# Shaping a Minibinder for an SRPBCC Family Protein

We begin with an 80-residue minibinder that lays two helices against its target, an SRPBCC family protein from Chloroflexota.

Here is the target: MGRVSYSEEIKATPEQVWTILSDVTRLPDWAYTGGRFPYPVEGKYGSEQKEGPGTIWIGVSADGQTATQKITVWEPAKKLVYELQQIENAPLPMQQTNTFELEPVGDHTRVTWTVDWQVTGGFSLQSLLIRLTGNGAFEEMIAGSLENLKHLVEEEIARQAPDEPSSET

And here is the starting binder: GEEELKELLAILIELKGIIQEWAAKGQIYFDGFKENADKKEVSPVVVERNEKIFNKRQDEYAIIIKILEAGIASVRKQLQ

This is the structural model for those sequences.
């Protein structure tokens, strides 16, 4: 069983962060780090509902791996939890829980991402390697993805800034 | 013994194959990201950092593969 956690401070309100974080279709815009984890080329809904517990997120990776996630906690601008239900076309079966917690800190939001994970298949050389190296790989993924999320959110806010004249003297 | 060396050889070969597949998959993921980044408003800072991480990871895989190849060669020599 592995667990990793990482925090990033984003110059935005919790609601602004939530808008992107809670939208599975935005996954391709921030959730790739160049590391060992697959690049999600598409995020889509597997349920009619798009908010709240029971919502189903489907992530399709560039290599065809398809992850089905179930939202189990939905507290807008505060907390999001989803649990991996299955991965199609993956090398190994895995249990995985992703927890996001948002906390206002001054004019910033601290986003904490925690991943609890466990390989659930039989014992093999590949499963041993993943068990031995998985915390490092997940830590790299969550740290890089949160930094990407920070850039995405802050840049979108800058592009949407009010059209107010600046004093230039 | 000879049987132990043959078992070690099989493990090294399997391990090399796994790392080679990780490298090949990593290339697929990076290629997909680059194609998508050209079509979407992905931050240039994000593109540059992701590419640096990808290159570092691929270099690490290459080093590991070379080490495994040397180990395989050494075990084969001992089996002669």
């Amino acid at each position: 069983m592995g667990r990793v956690s990482y925090s990033e401070e984003i110059k935005a309100t919790p609601e602004q962060v939530w808008t992107i974080l809670s939208d599975v279709t935005r996954l391709p815009d921030w959730a790739y780090t160049g590391g060992r984890f697959p690049y999600p080329v598409e995020g889509k809904y597997g349920s009619e509902q798009k908010e709240g517990p029971g919502t189903i997120w489907i992530g399709v990776s560039a290599d065809g791996q398809t992850a089905t996630q179930k939202i189990t906690v939905w507290e807008p601008a505060k907390k999001l939890v989803y649990e991996l239900q299955q991965i199609e076309n993956a090398p190994l079966p895995m249990q995985q829980t992703n927890t996001f917690e948002l906390e206002p800190v001054g004019d910033h939001t601290r986003v904490t991402w925690t991943v609890d994970w466990q390989v659930t298949g039989g014992f093999s050389l590949q499963s041993l390697l993943i068990r031995l190296t998985g915390n490092g790989a997940f830590e790299e993924m969550i740290a890089g993805s949160l930094e990407n999320l920070k850039h995405l959110v802050e840049e979108e806010i800058a592009r949407q800034a009010p059209d107010e004249p600046s004093s230039e003297t | 013994g000879e049987e132990e060396l043959k078992e070690l050889l099989a493990i090294l070969i399997e391990l090399k194959g796994i790392i080679q597949e990780w490298a090949a998959k990593g290339q697929i993921y990076f290629d997909g990201f680059k194609e998508n980044a050209d079509k979407k408003e992905v931050s240039p800072v994000v593109v540059e950092r992701n590419e640096k991480i990808f290159n570092k990871r691929q270099d690490e895989y290459a080093i590991i593969i070379k080490i495994l190849e040397a180990g395989i060669a050494s075990v084969r020599k001992q089996l002669q």

The binder's first helix brings Leu15, Ile18 and Trp22 to a greasy patch around the target's Leu125 and Leu129, then sets Tyr29 and Phe33 against an aromatic target loop. Its second helix reaches the target helix carrying Glu140, Glu147, Asn148 and His151.

The structures and binding effects we will discuss, however believable, are computed rather than measured. We compare each mutant with the template, the best design so far.

## 1. Position 29

The predicted consequence of changing tyrosine 29 to threonine is weaker binding. The tyrosine rests against the target's Tyr32, Phe37 and Pro38 and hydrogen-bonds to Asp63 and Gln65. Threonine reaches only Pro38 and Tyr39, and binder Lys25 loses its salt bridge to Asp63. Threonine is probably too small for this site, so the tyrosine stays.

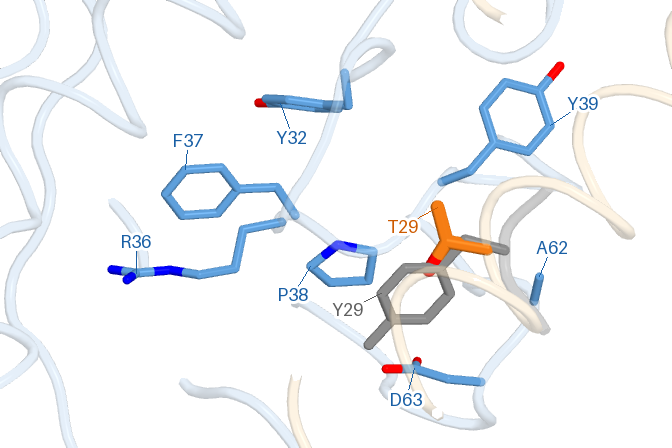
Tyrosine 29 (gray) to threonine (orange), with target residues including Phe37, Pro38 and Asp63 in blue. Only one of the repeated predictions is pictured each time, with dashes for its possible hydrogen bonds; some don't hold up in repeat predictions, and the text doesn't count them.

## 2. Positions 45 and 49

For valine 45 to phenylalanine with arginine 49 to asparagine, the model expects binding to rise. Phenylalanine keeps the contact with target His151, offering it a broader, aromatic face. Asparagine trades arginine's salt bridge with target Glu147 for a hydrogen bond, while still bonding to Asn148 and the Gly144 backbone. We cannot divide the credit, and both substitutions enter the template.

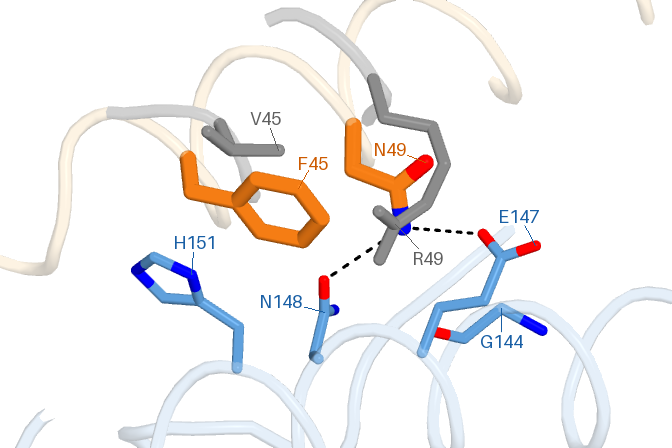
Valine 45 to phenylalanine and arginine 49 to asparagine, beside target Gly144, Glu147, Asn148 and His151.

## 3. Position 45

With phenylalanine 45 to methionine, predicted binding holds steady. Methionine also lies against target His151, which suggests that a ring is not essential here. A tie leaves the template unchanged.

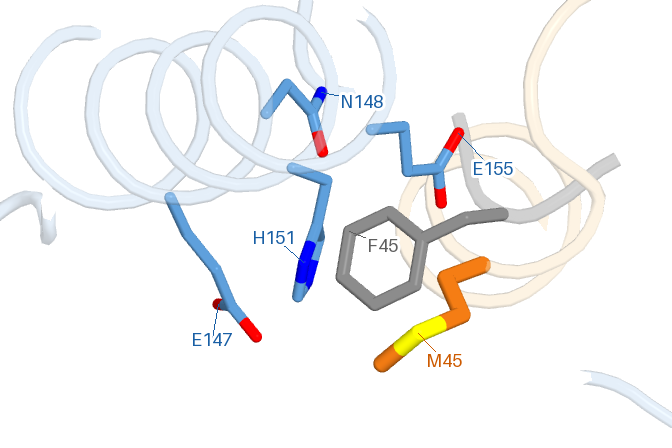
Phenylalanine 45 to methionine, near target His151.

## 4. Positions 36 and 53

Next come asparagine 36 to glutamate and isoleucine 53 to tyrosine, and the computed verdict is neutral. Glutamate keeps the contact with target Val41. Tyrosine still touches target Glu140, extends to Gly144 and hydrogen-bonds to Glu147. The added contacts bring no net benefit, so we keep neither substitution.

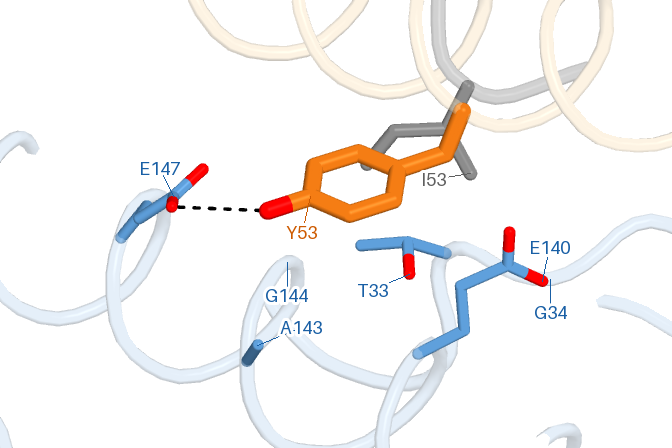
Isoleucine 53 to tyrosine, alongside target Glu140, Gly144 and Glu147.

## 5. Positions 29 and 53

My guess, following the model, is that tyrosine 29 to phenylalanine with isoleucine 53 to proline leaves binding unchanged. Phenylalanine retains the target's Phe37 and Pro38 and adds Arg36 and Asp63. Proline leaves target Glu140 for Tyr32, and binder Asn50 loses its hydrogen bond to Asn148. Proline tends to strain helices, so opposing effects may cancel. The template stands.

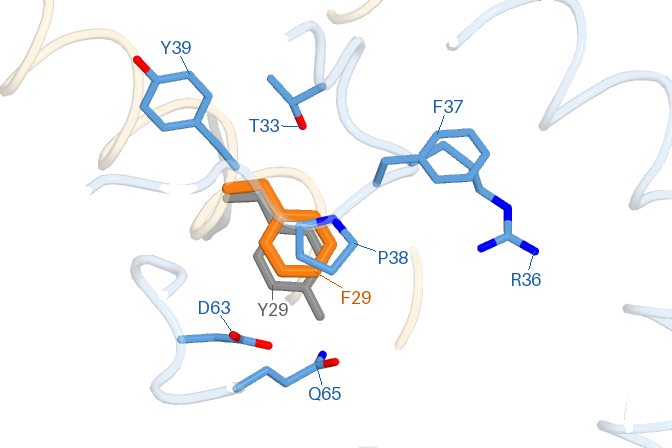
Tyrosine 29 to phenylalanine, among target Arg36, Phe37, Pro38 and Asp63.

## 6. Position 46

Changing valine 46 to leucine has the expected effect of preserving binding. Either side chain sits on target Asn148, and the extra carbon finds no new partner. We stay with valine.

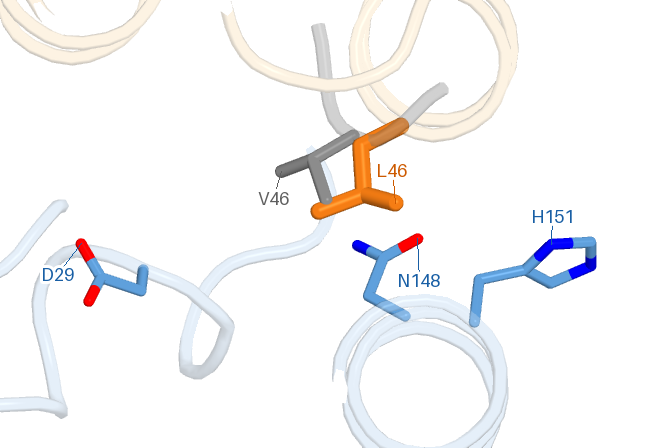
Valine 46 to leucine, near target Asn148 and His151.

## 7. Positions 11 and 33

For isoleucine 11 to leucine with phenylalanine 33 to lysine, the model expects binding to fall. Leucine settles onto target Leu125, which isoleucine only grazes. Lysine gives up phenylalanine's contact with target Tyr39 and hydrogen-bonds to the backbone of Pro28 and Ala31. I suspect the lost aromatic packing, though neither substitution is tested alone. Both are dropped.

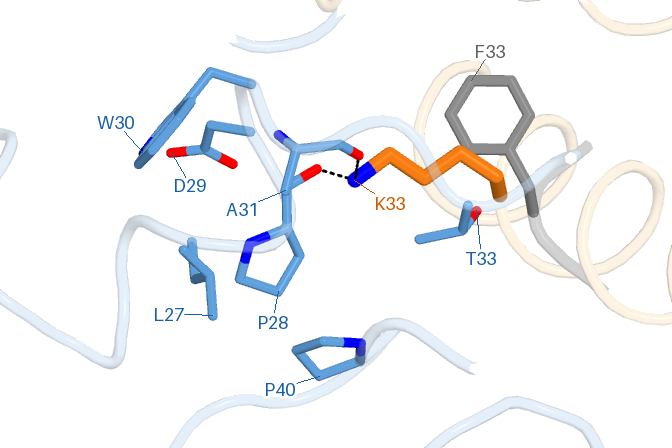
Phenylalanine 33 to lysine, near target Pro28 and Ala31.

## 8. Position 45

With phenylalanine 45 to histidine, modelled binding stays level. This more polar ring still meets target His151, while binder Ser43 shifts its hydrogen bond from His151 to Glu155. Some polarity seems acceptable, but phenylalanine remains.

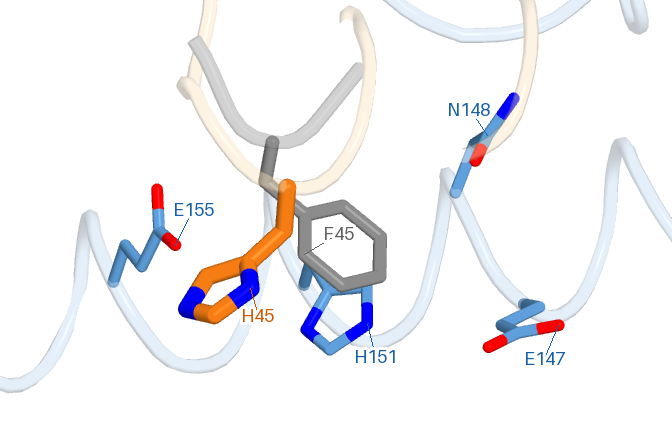
Phenylalanine 45 to histidine, beside target His151 and Glu155.

## 9. Positions 14 and 57

Now take glutamate 14 to aspartate and arginine 57 to isoleucine, where the predicted verdict is neutral. The shorter aspartate nearly loses touch with target Leu125. Isoleucine replaces the salt bridge to target Glu140 with packing against Gly34, Arg36 and Glu140. Binder Glu60 gains a salt bridge to Arg36, perhaps compensating, though it also approaches the negative Glu140. Neither substitution is retained.

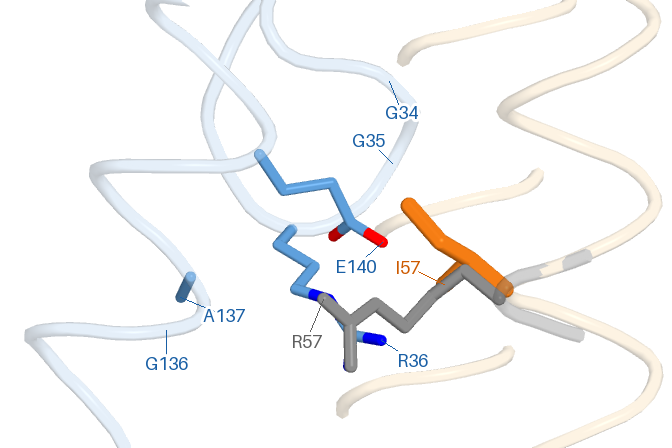
Arginine 57 to isoleucine, among target Gly34, Arg36 and Glu140.

## 10. Position 45

Going by the prediction, my guess is that phenylalanine 45 to aspartate weakens binding. Contact with target His151 survives. Binder Ser43 loses its bond to that histidine, but this also happens with methionine, at no predicted cost. Charge is a likelier explanation, since the target's acidic Glu147 and Glu155 flank His151. We discard this mutant.

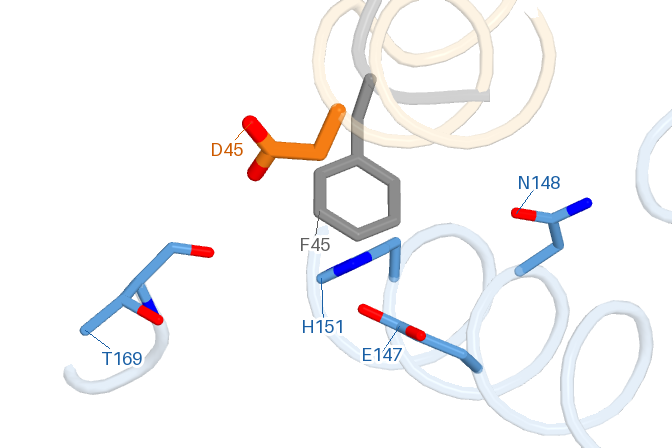
Phenylalanine 45 to aspartate, near target Glu147 and His151.

## 11. Position 36

The computed consequence of asparagine 36 to methionine is preserved binding. Methionine keeps target Val41 and also reaches Pro28, yet this position seems fairly indifferent to chemistry. Asparagine stays.

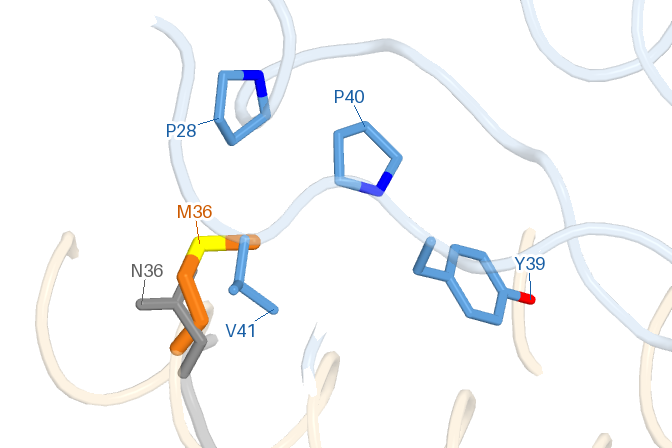
Asparagine 36 to methionine, beside target Pro28 and Val41.

## 12. Position 57

For arginine 57 to lysine, the model expects binding to hold. Lysine maintains the salt bridge with target Glu140 and adds contact with Gly35. One positive side chain apparently serves as well as the other, and the template keeps arginine.

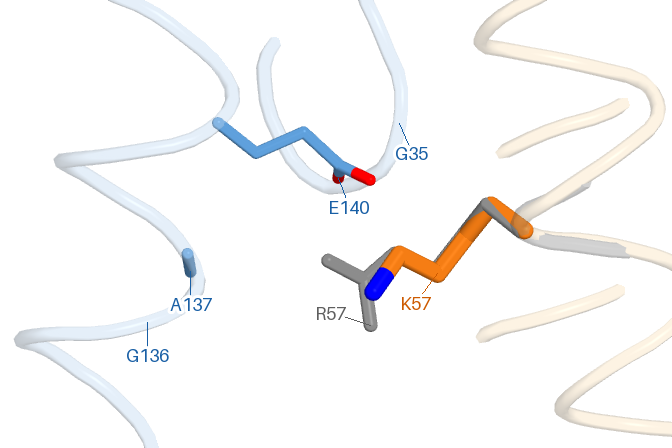
Arginine 57 to lysine, near target Gly35 and Glu140.

## 13. Positions 26 and 49

With glycine 26 to leucine and asparagine 49 to serine, predicted binding weakens. Leucine presses against target Gly35, which glycine hardly reaches. Serine loses asparagine's hydrogen bonds to target Gly144, Glu147 and Asn148 and finds no lasting partner. That loss is a plausible cause, although leucine may contribute. We set both aside.

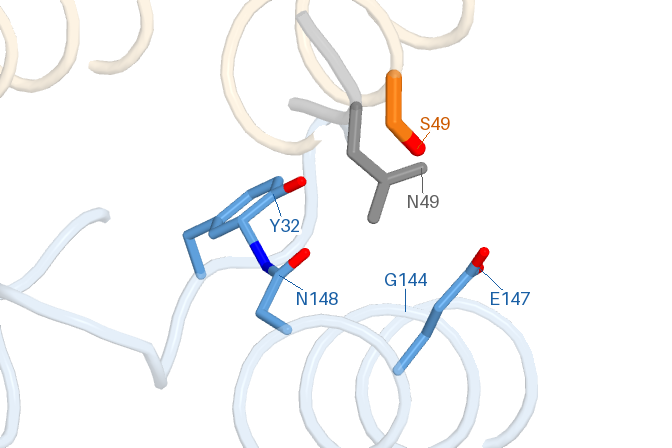
Asparagine 49 to serine, facing target Gly144, Glu147 and Asn148.

## 14. Position 45

Here the change is phenylalanine 45 to glutamate, and the modelled verdict is destabilizing for binding. Glutamate still touches target His151, but places its negative charge close to Glu155. Both acids fare worse while methionine and histidine are tolerated, which points to repulsion. Phenylalanine stays.

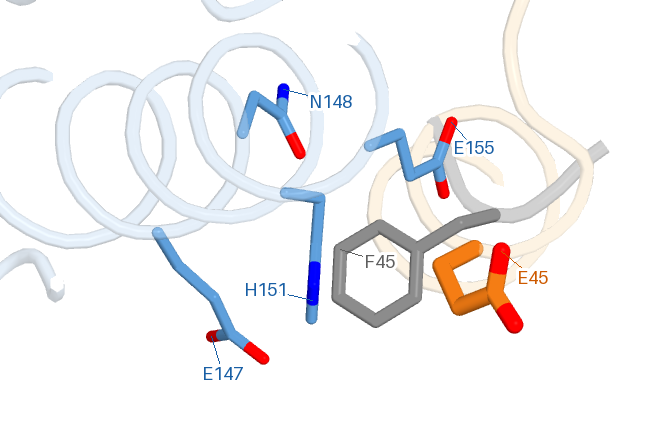
Phenylalanine 45 to glutamate, beside target His151 and Glu155.

## 15. Position 29

My guess from the computation is that tyrosine 29 to phenylalanine, by itself, strengthens binding. Without its hydroxyl, the ring keeps target Phe37 and Pro38 and adds Arg36 and Tyr39, probably fitting the loop more snugly. Binder Asn50 gains a hydrogen bond to target Thr33, although binder Arg57 nears the similarly charged Arg36. In mutant 5, then, proline may have masked this benefit. The substitution joins the template.

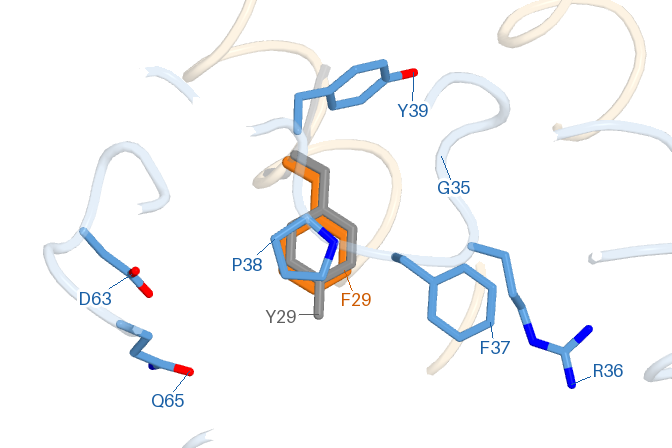
Tyrosine 29 to phenylalanine, against target Arg36, Phe37, Pro38 and Tyr39.

## What this target wants

The best design combines tyrosine 29 to phenylalanine, valine 45 to phenylalanine and arginine 49 to asparagine. It is predicted to bind far better than the start, with a confidently modelled interface.

Here is its sequence: GEEELKELLAILIELKGIIQEWAAKGQIFFDGFKENADKKEVSPFVVENNEKIFNKRQDEYAIIIKILEAGIASVRKQLQ

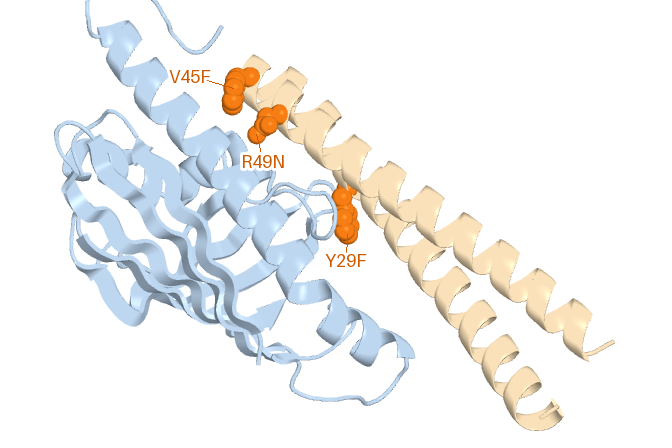
The final complex, with the target pale blue, the binder pale orange and the substituted side chains as orange spheres.

On the binder's first helix, the predictions favor aromatic packing against the target loop from Arg36 to Tyr39. At position 29, phenylalanine beats tyrosine, which beats threonine, and Phe33 looks worth keeping. Hydrophobic Ile11, Leu15, Ile18 and Trp22 cover the patch around target Leu125 and Leu129, though we have hardly tested them.

On the second helix, they favor a sizeable uncharged residue at 45 against target His151, and side chains at 49 and 50 that can hydrogen-bond around target Asn148, as asparagine does. Binder positions 36, 46 and 57 appear more forgiving.

They argue against acids at 45 and threonine at 29 and, less certainly, against lysine at 33, serine at 49 and proline at 53.